Q: What surface of the target does the binder cover?

A: The target is the Fe-S cluster assembly protein HesB from a Streptosporangiales bacterium. The binder, a nanobody, lies along an exposed strand, covering nearby hydrophobic side chains and reaching an acidic loop. Every structure and every effect on binding discussed here is inferred by computation rather than observed.

Q: The target sequence is: MLALTDNAVSVIRQLASTTETPETTGVRIATSDEETLSLALAPEATDGDQVVENQGARVYLAGDAATLLNDRTLDAAVEEDGSVQFFVAPDAPETPQEG

The starting nanobody is: QVQLVESGGGLVQPRGSLRLSCAASGFGTILLKRSWYRQAPGKEREMVSTIDLLYGTTNYSDSVKGRFTISRDNAKNTVYLHMNSLKPEDTAVYYCNAGTRPDGPWGQGTQVTVSS

Predicted structure:
């Protein structure tokens, strides 16, 4: 099952609460192609979605995305200009990060 | 729509080192793979390195293997290309890509010049 960091929970809750949207609003993640996932606000789950809830944050995973993200962690970063970026932490051995 | 910004290029002597950065931004897309390409004058754009952000797997072209290292900083949504033992033939404009396919989108690129 996909895990959410505290940052991801906070950002998802904020995004879902800033519009005139249903209480079930969350972020939906689906495959866009083999190298990207799409992420968008969704008012509810689509048939066949896996639902992940954590502390009031909802994530809806389309079938292929649910398989790819199984046992992974979704994180988010808020940049200094206020923009939001979501990313996935790896489950494999770390890649060297030295310069 | 994702935006890519390359930086870190410059003039460097042979056998020198340089680190390039590629920051990605844009709500609505999670990138699973990132890559570096380069284009030397008069040549086609060629793959240099790729990284799989889900599994951590890296790949390198034969021309740079053992000299270049791709890495990432997920919190900054940034990938790096650490280039060591630079050669004149590494002179090129270096581009990052939001995947591994050569059809874009691309940033404006960053020029790397190894002394000539």
């Amino acid at each position: 099952m996909l895990a959410l960091t505290d940052n991801a929970v906070s950002v998802i809750r904020q995004l879902a609460s800033t519009t005139e949207t249903p209480e079930t609003t969350g972020v939906r993640i689906a495959t866009s192609d083999e190298e990207t996932l799409s992420l968008a606000l969704a008012p509810e789950a689509t048939d066949g979605d896996q639902v992940v809830e954590n502390q009031g944050a909802r994530v809806y995973l389309a079938g292929d995305a649910a398989t790819l993200l199984n046992d992974r962690t979704l994180d988010a970063a808020v940049e200094e200009d206020g923009s939001v970026q979501f990313f996935v932490a790896p489950d494999a051995p770390e890649t060297p990060q030295e310069g | 729509q994702v935006q890519l910004v390359e930086s870190g290029g410059g003039l460097v002597q042979p056998r020198g080192s340089l680190r390039l950065s590629c920051a990605a931004s844009g709500f609505g897309t999670i990138l699973l793979k990132r890559s570096w390409y380069r284009q030397a004058p008069g040549k086609e754009r060629e793959m240099v390195s790729t990284i799989d952000l889900l599994y951590g797997t890296t790949n390198y072209s034969d021309s740079v293997k053992g000299r270049f290292t791709i890495s990432r900083d997920n919190a900054k949504n940034t990938v790096y290309l650490h280039m060591n033992s630079l050669k004149p033939e590494d002179t090129a404009v270096y581009y990052c890509n939001a995947g591994t396919r050569p059809d874009g989108p691309w940033g404006q690129g960053t020029q790397v010049t190894v002394s000539s």

With residues numbered sequentially along each chain, not by an antibody scheme, how do the two meet?

A: In the model, the binder's CDR1 residues G28, I30 and L32 pair backbone to backbone with the target's L39, L37 and E35. CDR2 sits by the target's R72 and V88, and CDR3 meets its acidic loop around E35. The starting nanobody is the first working design, against which a candidate is compared.

Q: The first candidate is L32P. The binder's L32 hydrogen-bonds to the backbone of the target's E35 and rests against E35, T36 and L37. True or false: with L32P, predicted binding falls below that of the working design.

A: True, and far below. No reliable bound arrangement emerges. Proline has no amide hydrogen to donate and restricts the backbone, so it probably disrupts the strand pairing. L32 stays.

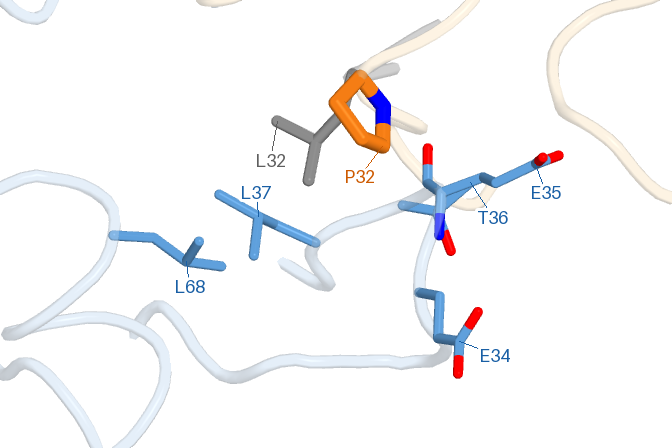
L32P overlaid on the earlier design's pose near the target's E35, T36 and L37, with the old side chain gray, the new one orange and target residues blue. The close-ups each come from a single predicted structure, whose polar contacts are dashed; the text follows the consensus of the predictions, so the two can differ.

Q: In CDR2, the binder's Y55 leans on the target's R72. What does Y55D do to affinity?

A: It raises the predicted affinity, and Y55D joins the working design. D55 only grazes that arginine, and the binder's L54 stops packing against it. A negative charge near an arginine may be favorable, but no salt bridge appears, so the contacts leave the gain unexplained.

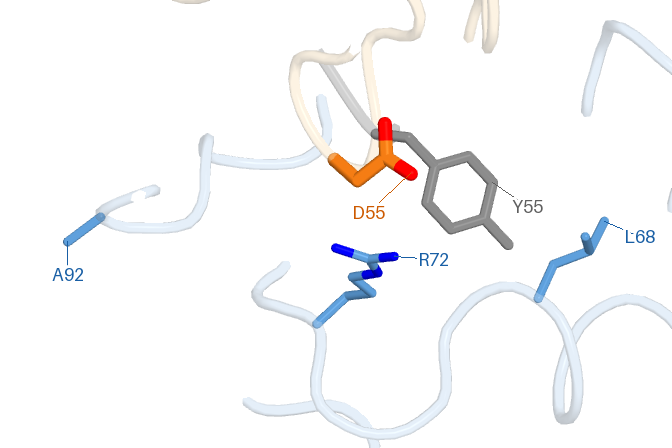
Y55D beside the target's L68, R72 and A92.

Q: F27 in CDR1 starts out against the target's L15, L39 and F86. Up, down or flat: binding after F27L?

A: Flat, in the prediction, so F27 remains. L27 makes no lasting contact with the target. Since losing the ring costs nothing evident, its packing seems less important than it looks.

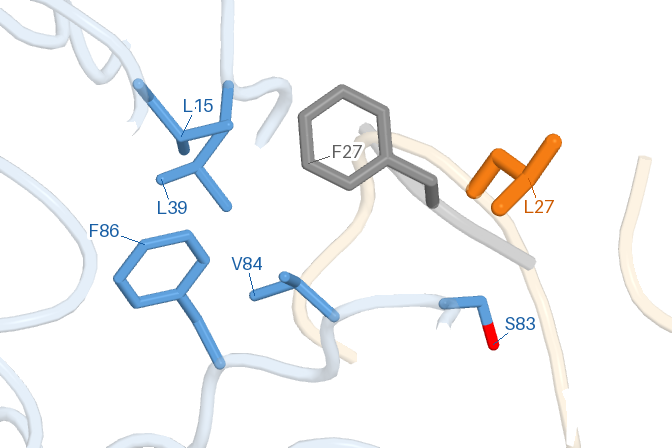
F27L with the target's L15, L39, V84 and F86.

Q: G104 in CDR3 has no consistent contact with the target. Does G104A tend to improve or spoil binding?

A: It is predicted to improve it, and is carried forward. A104 makes no consistent contact either. Alanine allows fewer backbone conformations than glycine and might steady the loop, though that is conjecture.

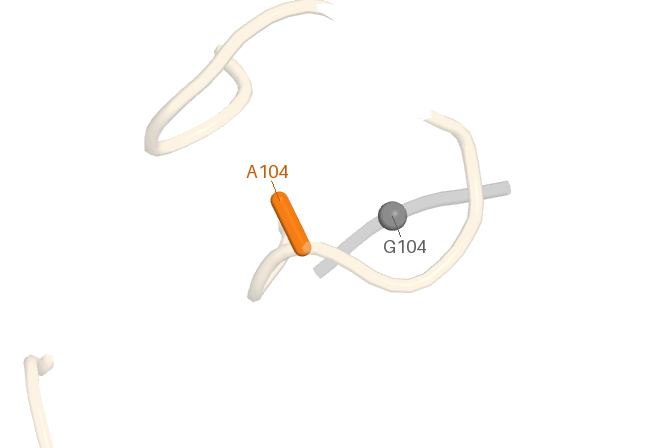
G104A, with no target residue near enough to be drawn.

Q: The binder's G28 pairs with the backbone of the target's L39, while its G99, in CDR3, just brushes E35. Does G28H+G99F help or hurt?

A: It hurts badly in the model, which finds no convincing placement for the binder. Both glycines stay. Either new ring could crowd the interface or distort its loop, and this candidate cannot tell the two apart.

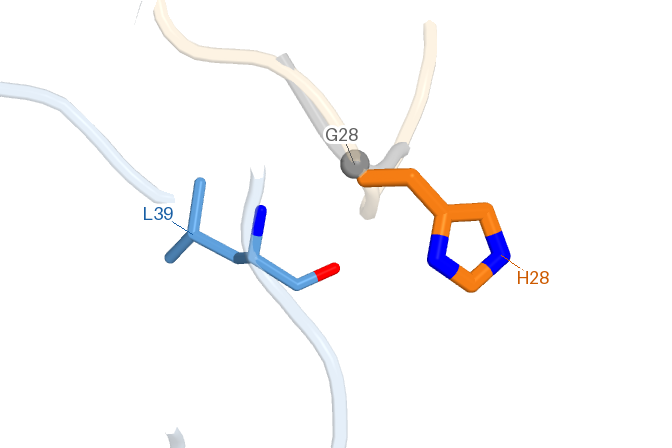
G28H next to the target's L39.

Q: The binder's G26 lightly touches the target's Q85, and L32 holds E35 through L37. Following G26K+L32I, how does the candidate compare with the working design?

A: It is expected to bind worse, and is set aside. I32 keeps leucine's contacts, and K26 only skims Q85 and F86. Elsewhere, the binder's L54 gains the target's L68, but F27 leaves L39 and F86, and N74 leaves the target's P90. That lost packing may matter, although losing F27's contacts was harmless before. Neither substitution can be singled out.

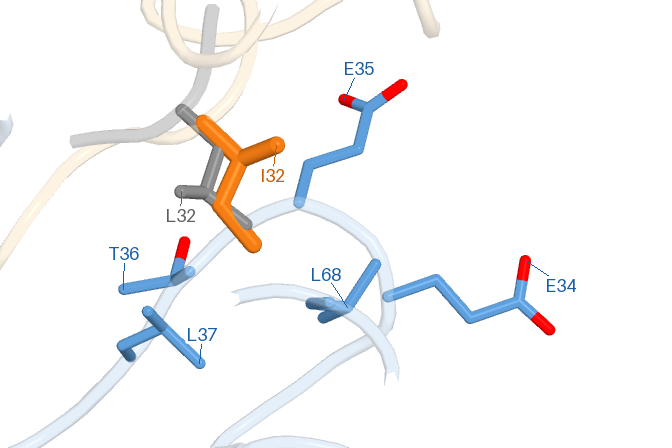
L32I among the target's E35, T36, L37 and L68.

Q: F27L comes up again, now with D55 and A104 in place and F27 lying on the target's L39, V84 and F86. True or false: the candidate no longer binds as well as the working design.

A: False; predicted binding is about equal, and F27 stays. L27 again has no stable contact, and the binder's R101 loses its salt bridge to the target's D33. Neither interaction appears essential here.

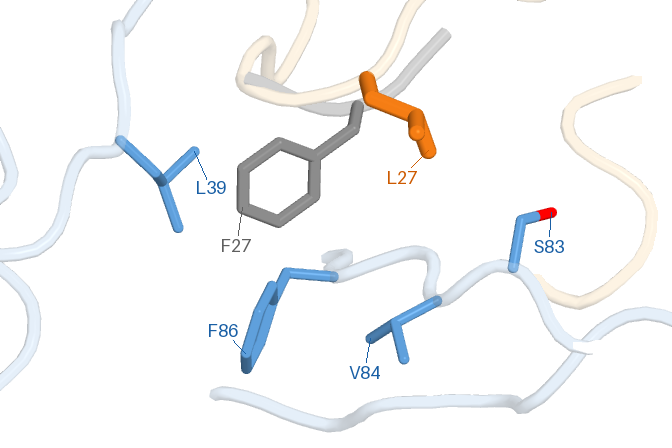
F27L near the target's L39, V84 and F86.

Q: The binder's G28 offers only its backbone to the target's L39, and P102 in CDR3 has no regular contact. What does G28M+P102Y do to affinity?

A: Computed affinity rises, and both enter the working design. M28 preserves the backbone pairing and lays its side chain on the target's L15, L39 and F86, while Y102 makes no lasting contact. The binder's framework R72 gains a salt bridge to the target's E94; F27 gives up L39 and F86, and N74 gives up P90. Flexible, nonpolar methionine plausibly takes over the hydrophobic patch from F27, but its share of the gain is not isolated.

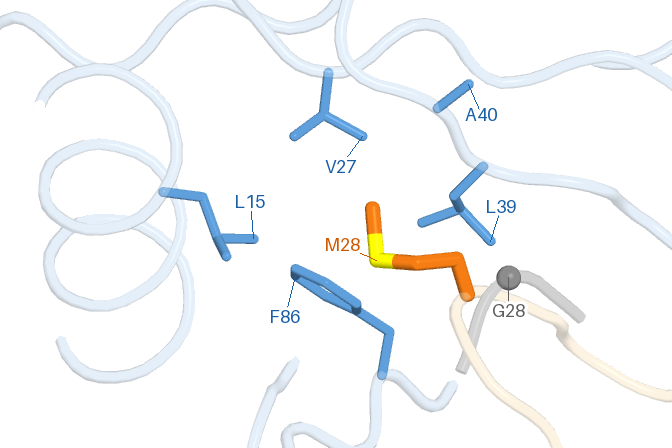
G28M with the target's L15, L39, A40 and F86.

Q: I30 in CDR1 pairs with the backbone of the target's L37 and nestles against L37, L39 and F86. L32 sits along E35 to L37. Up, down or flat after I30L+L32H?

A: Sharply down, by prediction, and the pair is dropped. The model cannot settle on a bound position. Two residues of the paired strand change together, and a more polar ring at 32 may suit the target's L37 poorly, but this result alone cannot apportion the loss.

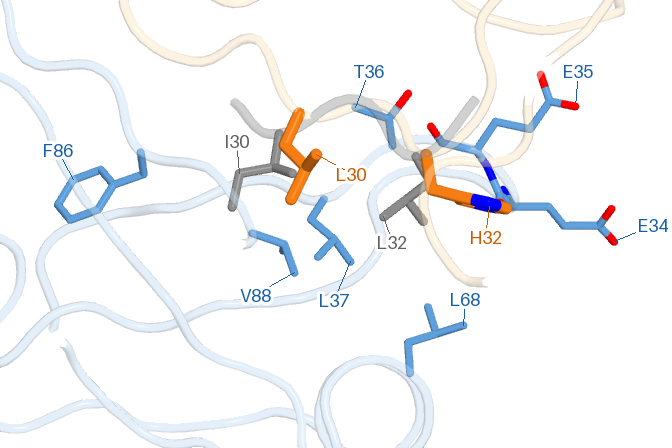
I30L+L32H overlaid on the earlier design's pose, with the target's E35, L37, F86 and V88.

Q: Now I30L comes alone, replacing that same isoleucine on the target's L37, L39 and F86. Does it improve or spoil binding?

A: It spoils predicted binding, though less severely than the pair, so I30 is retained. L30 keeps the backbone bond and the packing, and even reaches F87, so the contacts do not account for the decline. Isoleucine branches next to the backbone and favors strands, which may matter here. The milder result also suggests that H32 contributed to the previous loss.

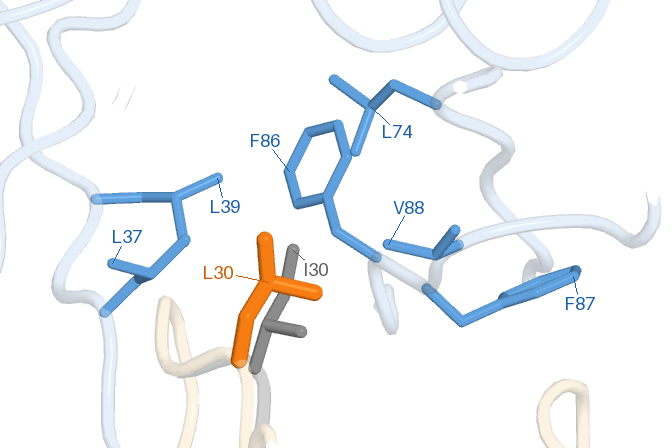
I30L against the target's L37, L39, F86 and F87.

Q: In the current working design, the binder's G26 has no steady hold on the target. Does G26Y help or hurt?

A: Neither, according to the prediction, and it is not adopted. Y26 hydrogen-bonds through its backbone to the target's Q85 and through its side chain to the backbone of F86. Such bonds may merely repay the cost of displacing water.

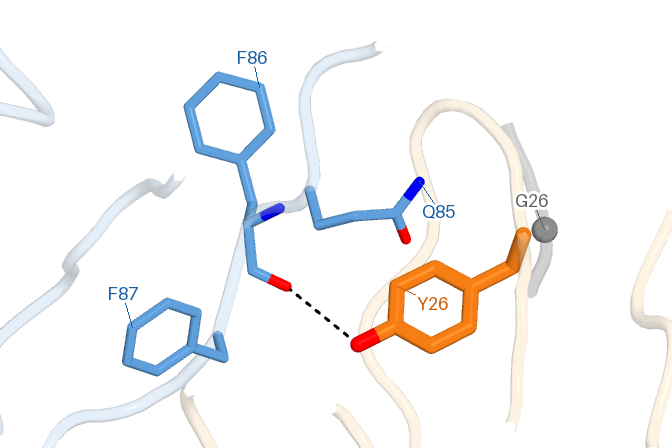
G26Y beside the target's Q85, F86 and F87.

Q: Following G26L, at that same unengaged glycine, how does the candidate compare with the working design?

A: It is modelled to bind better and becomes the working design. The backbone of L26 bonds to the target's Q85, and the binder's R101 now rests on E35. Tyrosine also bonded to Q85 without benefit, so that bond is an incomplete explanation. Leucine may shape the start of CDR1 more favorably.

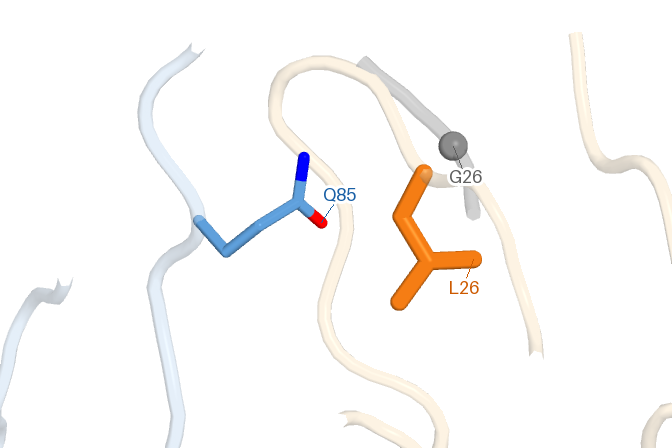
G26L next to the target's Q85.

Q: T58 in CDR2 pairs with the backbone of Q97 and G99 in the target's tail, and its side chain also bonds to the Q97 backbone. True or false: T58H weakens binding.

A: False; expected binding is much the same, and T58 stays. H58 has no persistent contact with the target. The tail is probably flexible, so holding it may bring little net benefit.

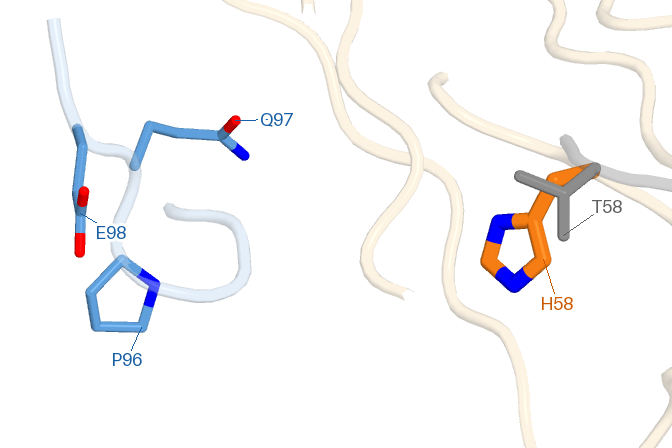
T58H near the target's P96, Q97 and E98.

Q: The binder's L31 grazes the target's E35 and T36, while R101 forms a salt bridge with E34 and packs against E35. What does L31S+R101K do to affinity?

A: It greatly reduces predicted affinity, so neither is kept. The binder shifts, and M28 loses the target's L15. S31 only brushes E35, and K101 retains the E34 bridge but not the packing on E35. Arginine's broad, flat end group may matter beyond its charge, or L31 may support the shape of CDR1; the two effects are not separated.

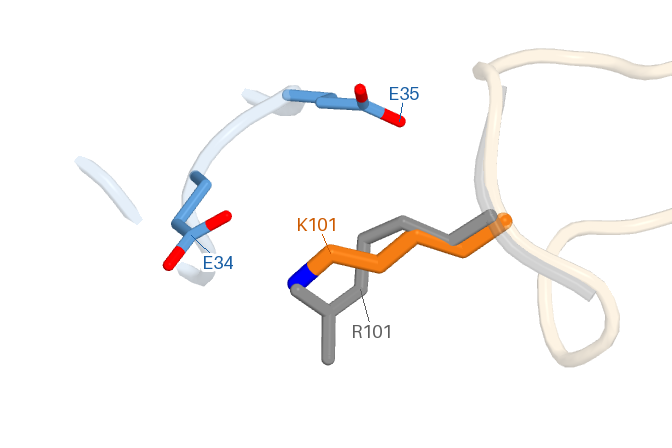
R101K with the target's E34 and E35.

Q: Up, down or flat: binding after L32S, which replaces the binder leucine lying along the target's E35, T36 and L37?

A: Far down in the prediction, with no dependable bound structure, and L32 remains. Unlike proline, serine can still donate a backbone hydrogen bond, so the loss suggests that leucine's nonpolar bulk is needed too.

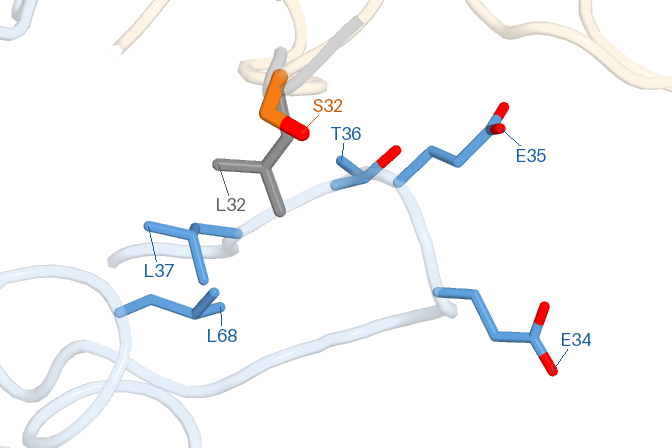
L32S overlaid on the earlier design's pose beside the target's E35, T36 and L37.

Q: The binder's G99 makes only glancing contact with the target's E35. Does G99N improve or spoil binding?

A: It is predicted to spoil it severely, and glycine stays. N99 presses against E35, while the binder's R101 loses its packing there. A side chain at 99 may crowd this corner or alter the bend of CDR3, which would also fit the earlier result with G28H+G99F.

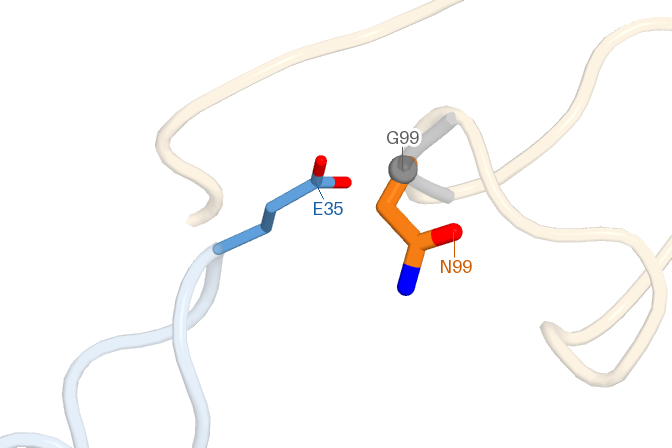
G99N beside the target's E35.

Q: Which design comes out best overall?

A: The one carrying G26L+G28M+Y55D+P102Y+G104A. It is predicted to bind far better than the starting nanobody, and its interface is modelled with confidence.

Its sequence is: QVQLVESGGGLVQPRGSLRLSCAASLFMTILLKRSWYRQAPGKEREMVSTIDLLDGTTNYSDSVKGRFTISRDNAKNTVYLHMNSLKPEDTAVYYCNAGTRYDAPWGQGTQVTVSS

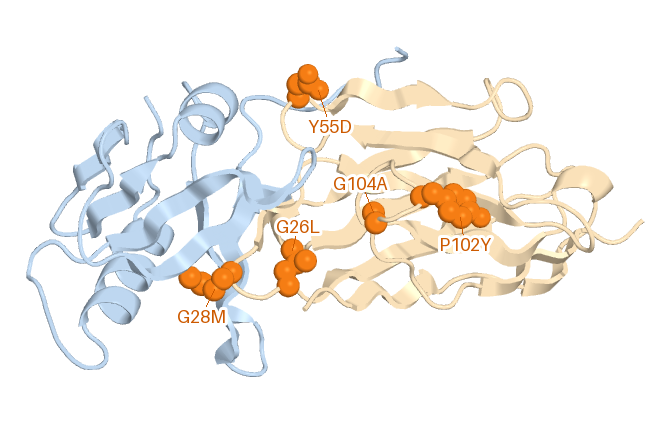
The final complex, with the target pale blue, the binder pale orange and side chains that differ from the start shown as orange spheres.

Q: What does this target want from a binder?

A: The predictions favor a CDR1 whose positions 28, 30 and 32 pair with the target's backbone at L39, L37 and E35 and add nonpolar packing. That means isoleucine at 30, leucine at 32 and probably methionine at 28, which reaches the target's L15, L39 and A40. At the acidic loop, they favor keeping the binder's G99, alongside T100 hydrogen-bonded to E35 and R101 bridging to E34. The binder's L54 covers the target's L68 and V88, and its framework touches Q85, F87 and E94, though those residues go untested.

Leucine at 26, aspartate at 55 and alanine at 104 are also favored, for reasons the contacts do not settle, while F27 and T58 tolerate the replacements tried. The predictions argue against proline or serine at 32, leucine at 30, added bulk at 99, and the combination L31S+R101K.